Student: The target is a phage tail tube protein from Actinomycetes.

Target sequence: MLRNIPVLLEGYKLQVSEEPTMKTRQDEHGNEVVATDYHGATQYVVSLFAKPLDENGKARGKGEEIKVTLETEPEEIEDGTRVELINPRVSHWQNDFGNGTTSGLSWKATGIKPVR

Starting minibinder: DNEGEVDDIEELHDFMEEFLDAYDKGEVDSLTRTAKSGTVVTFTREQAPEVRSFKKHLEKFMGRNQ

Modelled complex:
């Protein structure tokens, strides 16, 4: 419902916590298969640790780990590398079941690159 | 500048607060802002519960749990 809102993340330090891998999903038989977009292109997922930056460029707070779905194949990026997202977007998801509601954020980006 | 565009996480959060406050007071049925990218963001009365949930999750991401 509230989907793909473009947001600038320049006020945050993003650091790889798990290197990019192909995104997978389960098919109707329970087999793990590669997730693709509507064009048939392989989707990738990366785990990032995100901390807000103060006015001096220092990271503040505990930070949050997020998973970002990438629309293009990323270069090899090692754990601990500081990165930027290309065209990041945030969505809200919500599942209403008879016994309650679960919700969260999902993140998508065109790509990812190391900060040099 | 509270009436600016919605570009970063902080501005998106501030827009959500503005919408929810005005909605809770019965002042609006919807609010719209435009990002610098040209993307139009609209929150409506029907979406208000989801906007509250979204705002809460953004606050966690922003580290506002002090």
């Amino acid at each position: 419902m509230l989907r793909n809102i473009p947001v600038l993340l320049e006020g945050y330090k993003l650091q790889v916590s798990e290197e990019p891998t192909m995104k997978t999903r389960q098919d109707e038989h329970g087999n793990e298969v590669v997730a693709t977009d509507y064009h048939g292109a392989t989707q990738y997922v990366v785990s990032l640790f995100a901390k807000p930056l103060d006015e001096n460029g220092k990271a503040r707070g505990k930070g949050e780990e997020i998973k970002v779905t990438l629309e293009t194949e990323p270069e090899e990026i090692e754990d601990g590398t500081r990165v930027e997202l290309i065209n990041p977007r945030v969505s809200h998801w919500q599942n209403d079941f008879g016994n309650g509601t679960t919700s969260g954020l999902s993140w998508k980006a065109t790509g990812i690159k190391p900060v040099r | 500048d509270n009436e600016g565009e919605v570009d970063d996480i902080e501005e998106l959060h501030d827009f959500m607060e503005e919408f929810l406050d005005a909605y809770d007071k019965g002042e609006v049925d919807s609010l719209t802002r435009t990002a610098k990218s040209g993307t139009v963001v609209t929150f409506t009365r029907e979406q208000a519960p989801e906007v509250r949930s979204f705002k809460k999750h953004l606050e966690k991401f922003m580290g506002r749990n002090q």

Tutor: All the structures and effects here are computed predictions; none comes from a binding measurement.

Student: Would the H57N variant be preferred over the starting design, our first reference?

Tutor: No, neither is predicted to bind better, so H57 stays. From the binder's second helix, it hydrogen-bonds to the side chain and backbone of target S103 and lies against G104 and L105. Asparagine loses the backbone bond but keeps most of the rest, which may be enough.

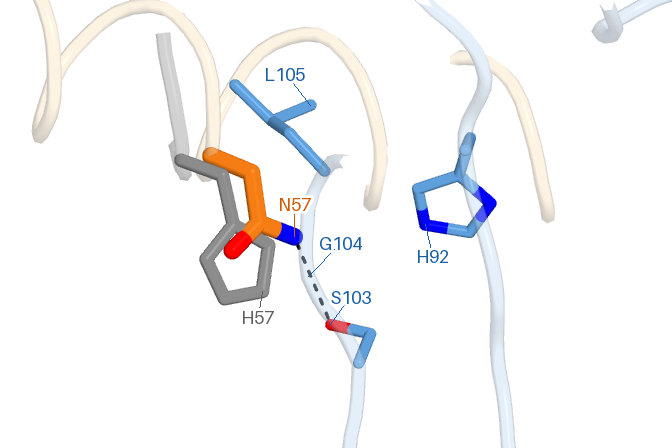
H57N beside target H92, S103, G104 and L105, with the old side chain gray, the new one orange and target residues blue. Each close-up shows one of several predicted models, with close polar atoms joined by dashes; the description keeps to bonds found in a majority of the models.

Student: Before I put E50L on the order sheet, does it hurt binding?

Tutor: No, it is predicted to be essentially neutral, and the reference stands. E50, also in the second helix, touches target L2 and hydrogen-bonds to H92. Leucine trades these for contact with target Q94, so that hydrogen bond seems dispensable.

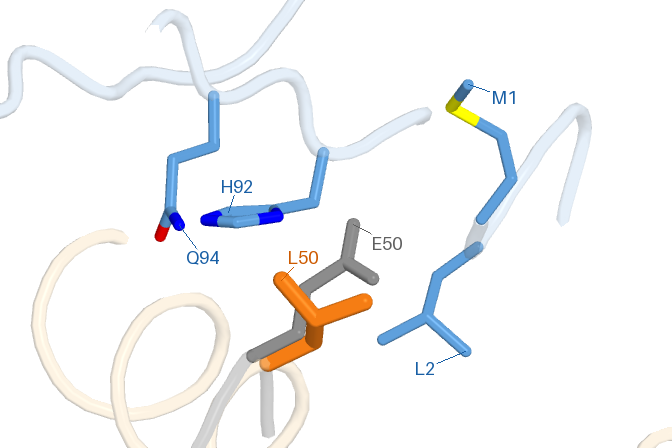
E50L with target M1, L2, H92 and Q94.

Student: How would you characterise the impact of I9F with S53N on the bound state?

Tutor: It is destabilised in the prediction, and both changes are dropped. In the first helix, F9 meets the same target residues as isoleucine: V7, L9, Y12 and W107. In the second, N53 replaces serine's hydrogen bonds to target H92 and S103 with one to Q94. Either the bulkier ring or the altered bonding could be responsible.

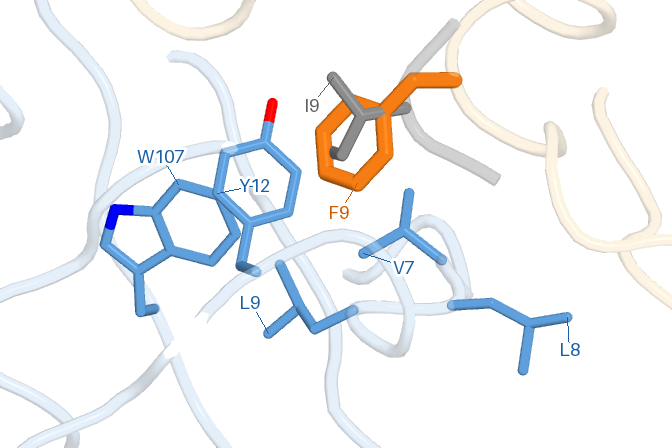
I9F with target V7, L9, Y12 and W107.

Student: Would H57D be preferred over the reference?

Tutor: No, the reference is predicted to bind far better. With aspartate, the binder cannot be placed reliably, so there are no new contacts to read. A short, charged side chain may be a poor substitute for histidine against target S103, G104 and L105.

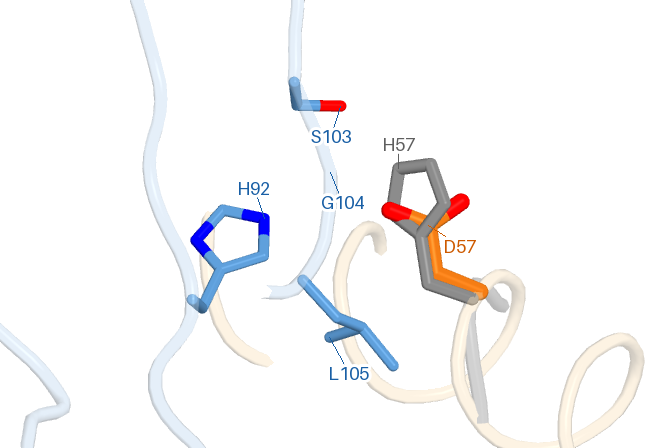
H57D laid onto the reference's pose, with target H92, S103, G104 and L105.

Student: Before I order D8S, does it hurt binding?

Tutor: No, the computed effect is about neutral, so D8 stays. This loop aspartate rests against target L8, which serine only grazes. Binder E10 gains a hydrogen bond to target Y12, possibly compensating.

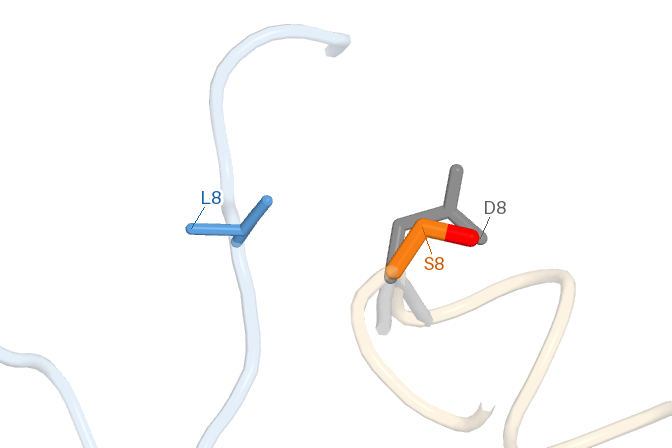
D8S beside target L8.

Student: What does D7I do to the bound state?

Tutor: It is predicted to stabilise it, and this variant becomes the reference. In the binder's loop, D7 touches target L8 and shares a backbone hydrogen bond with it. I7 makes backbone bonds to both target P6 and L8. Binder V6 now leans on those two residues and binder E10 bonds to target Y12, while contacts from binder D8, T39 and V41 fade. Branched at its beta carbon, isoleucine favors an extended backbone, which may help the loop pair with the target's strand.

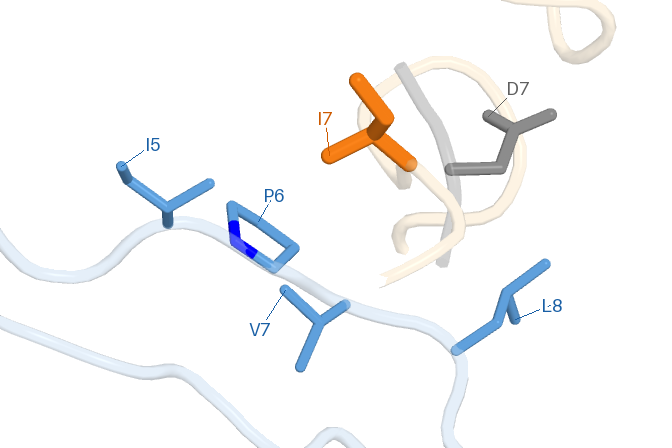
D7I with target I5, P6, V7 and L8.

Student: Would L58F with F61I be preferred for engaging the target?

Tutor: No, the reference is expected to bind better. Both positions lie in the second helix. F58 adds contact with target V90 and L105, where leucine only skims L105. But I61 loses phenylalanine's contacts with target L9, A50 and I66, keeping Y12 and W107 and adding E64. Binder I9 also leaves target W107, and binder R64 approaches the like-charged target R60. Losing the ring at 61 is a plausible cause, though this step doesn't isolate it.

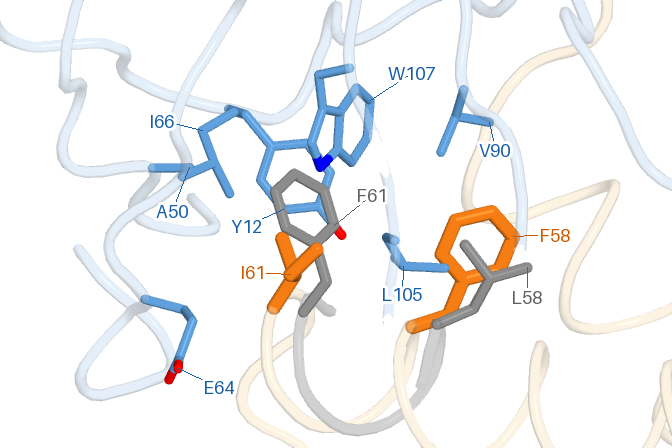
L58F and F61I with target Y12, A50, E64, I66, V90, L105 and W107.

Student: If I add D8T to the order, does binding suffer?

Tutor: Yes, predicted binding suffers badly, so it is left out. Threonine settles against target L8, which aspartate now hardly reaches, and a backbone hydrogen bond between binder I9 and target L8 disappears. These small shifts don't readily explain so large a drop.

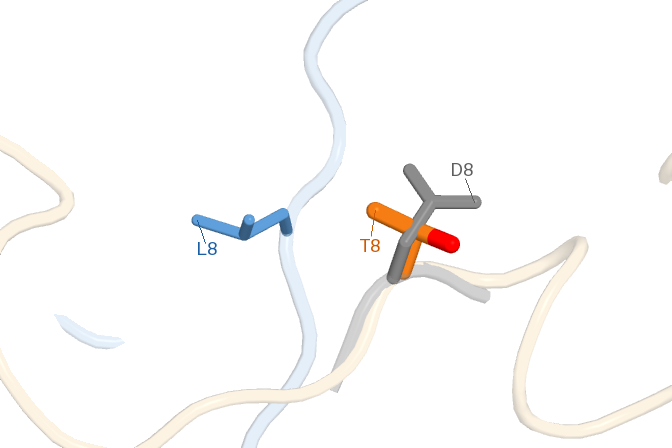
D8T beside target L8.

Student: How does the bound state respond to I7V with E50D?

Tutor: The modelled complex is destabilised, and the reference stands. V7 keeps the backbone bonds to target P6 and L8. The shorter D50 still touches target H92, but loses glutamate's hydrogen bond to it, its contact with L2 and the salt bridge it makes to R3 in this reference. Binder I9 also loses its bond to target L8 and contact with W107. Reduced reach at 50 may matter, but valine could contribute too.

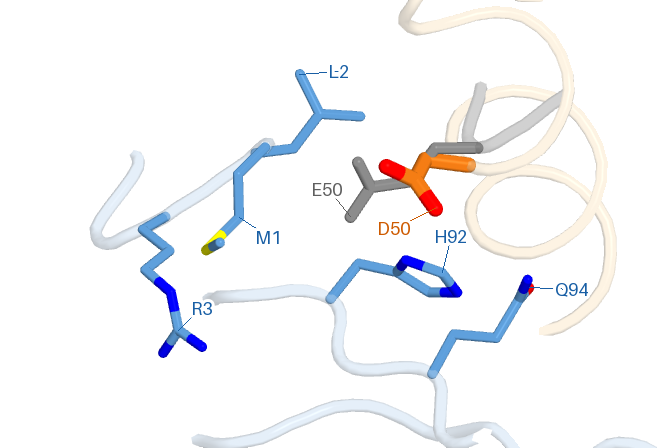
E50D with target L2, R3, H92 and Q94.

Student: Would H57D be preferred now that the reference carries D7I?

Tutor: No, the reference is still predicted to bind better. This time aspartate sits where histidine does, along target S103 to L105, and hydrogen-bonds to H92, S103 and the G104 backbone. Meanwhile, binder E50 lets go of target H92, and binder S53 no longer rests against it. The new bonds may not repay the cost of partly burying a charge.

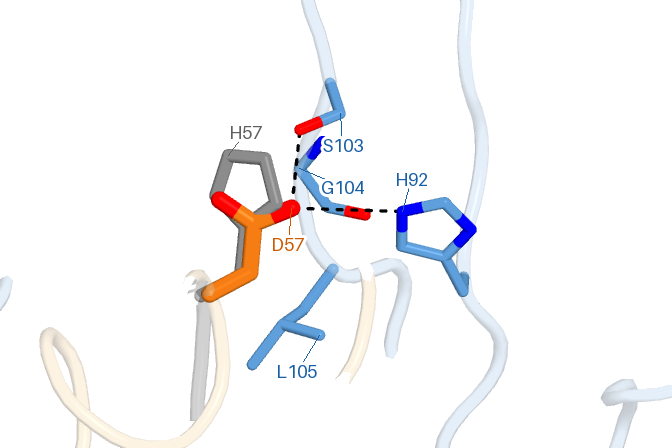
H57D with target H92, S103, G104 and L105.

Student: Before F54L goes on the order sheet, does it hurt binding?

Tutor: No, it is essentially neutral in the prediction, and F54 stays. From the second helix, its ring spans target L2, I5, V90, H92 and L105. Leucine keeps only L2 and H92, so a smaller hydrophobic residue apparently suffices.

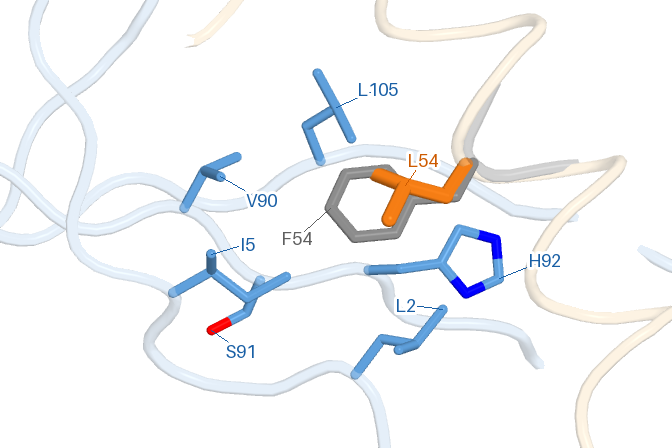
F54L with target L2, I5, V90, H92 and L105.

Student: How would you characterise the impact of E5K?

Tutor: The predicted bound state is about as stable as before, so the reference is unchanged. Either loop residue only brushes target P6, which may be why reversing the charge matters little. The backbone bond from binder I9 to target L8 goes here too, so its loss alone is unlikely to explain D8T.

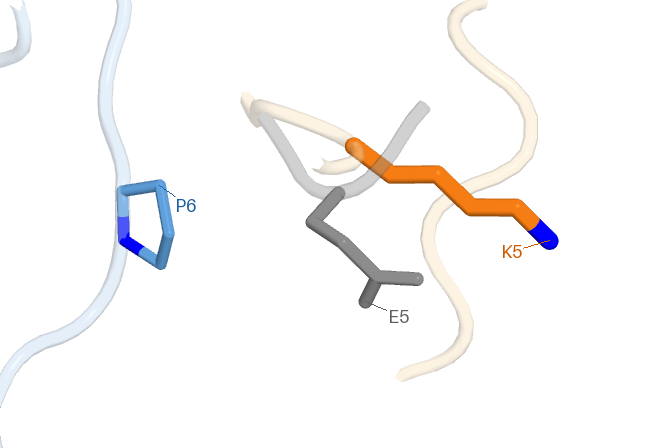
E5K beside target P6.

Student: Would F43D engage the target better than the reference?

Tutor: No, the reference has far better predicted binding. F43, in the binder's second strand, has only marginal contact with target L2, and the variant has no dependable placement. So slight a contact doesn't explain the result; perhaps the ring supports the binder's own fold in a way a charged residue cannot.

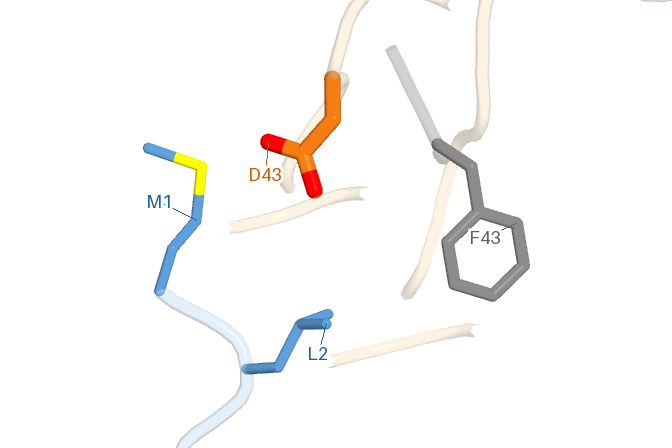
F43D laid onto the reference's pose, with target M1 and L2.

Student: Before I order V6P with D8T, does the pair hurt binding?

Tutor: No, it is predicted to be about neutral, and neither is carried forward. The binder's new proline keeps valine's contacts with target P6 and L8 and adds V7. T8 again meets target L8, and binder I9 again loses its backbone bond. Since D8T alone fares so poorly, proline seems to offset it, perhaps by restraining the loop.

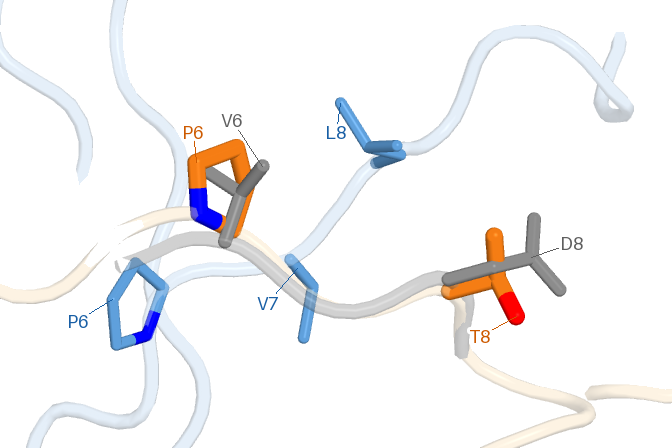
V6P and D8T with target P6, V7 and L8.

Student: What is the impact of E5K with T39Y on the bound state?

Tutor: It is stabilised in the prediction, and both changes join D7I in the reference. T39, in the second strand, has no consistent target contact, whereas tyrosine reaches target I5 and P6. K5 still only grazes target P6, and binder I9 loses its bond to target L8. Because E5K alone is neutral, the gain probably comes from the tyrosine ring covering those nonpolar side chains.

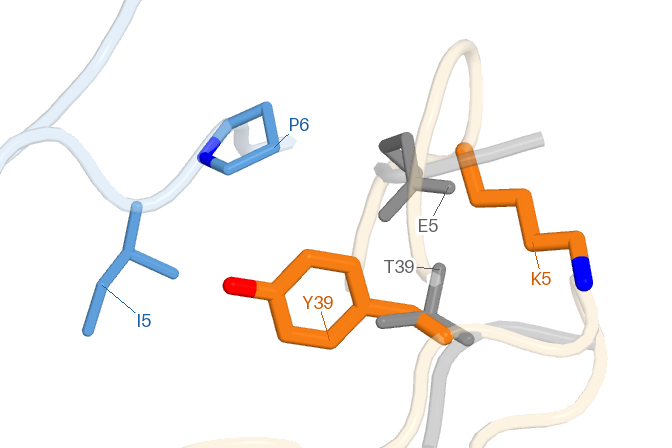
T39Y and E5K with target I5 and P6.

Student: Would I9Y with S53N be preferred over this reference?

Tutor: No, the reference is expected to bind far better. Y9 keeps only target Y12, losing isoleucine's contacts with V7, L9 and W107. N53 again swaps bonds to target H92 and S103 for one to Q94. A large ring bearing a hydroxyl may fit that hydrophobic patch poorly, but both aromatic changes at 9 come with S53N, so the blame can't be divided.

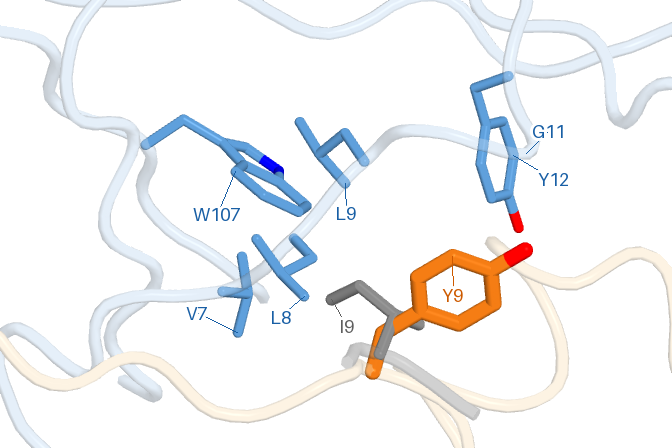
I9Y with target V7, L9, Y12 and W107.

Student: If I order I7A with K60R, does binding suffer?

Tutor: Yes, predicted binding suffers, and neither is kept. A7 retains the backbone bonds to target P6 and L8, while arginine in the second helix largely loses lysine's contact with target E64. Binder V6 gains target V7, and binder I9 loses target W107. Alanine's weaker preference for an extended backbone or the looser E64 contact could each contribute.

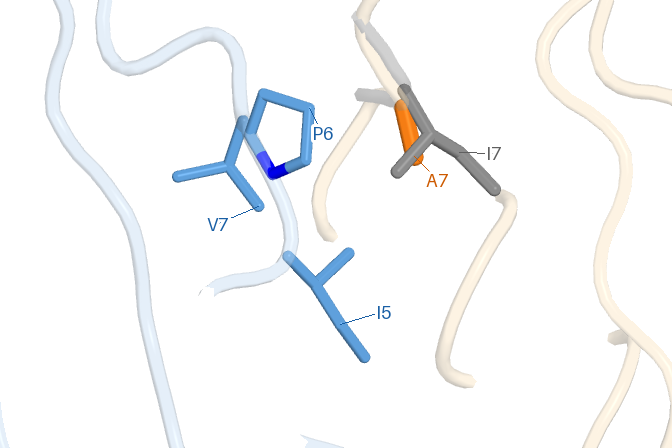
I7A with target I5, P6 and V7.

Student: Which design comes out best overall?

Tutor: The one carrying E5K, D7I and T39Y. It is predicted to bind far better than the start, with a confidently modelled interface.

Final sequence: DNEGKVIDIEELHDFMEEFLDAYDKGEVDSLTRTAKSGYVVTFTREQAPEVRSFKKHLEKFMGRNQ

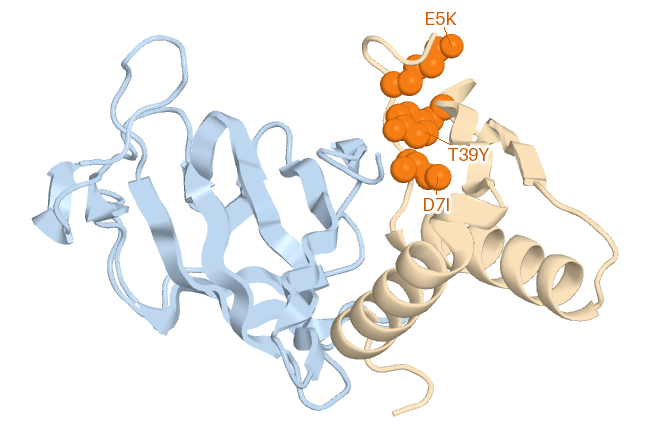
The whole final complex, with the target pale blue, the binder pale orange and the side chains changed by E5K, D7I and T39Y as orange spheres.

Student: What does this target want from a binder?

Tutor: Along target I5 to L8, the predictions favor backbone pairing with isoleucine at binder position 7, and tyrosine at 39 covering target I5 and P6. They favor keeping binder I9 and F61 on the hydrophobic patch around target L9, Y12 and W107, S53 bonded to target H92 and S103, and K60 near target E64, though the evidence for these comes from paired changes. Position 57 suits histidine or asparagine, which bond to target S103 without a negative charge. Position 54 accepts phenylalanine or leucine, 50 accepts glutamate or leucine, and 5 tolerates either charge.

The predictions argue against aspartate at binder 43 or 57, and against threonine at 8 without proline at 6. More tentatively, they disfavor aromatic rings at 9, asparagine at 53, aspartate at 50 and removing the ring at 61.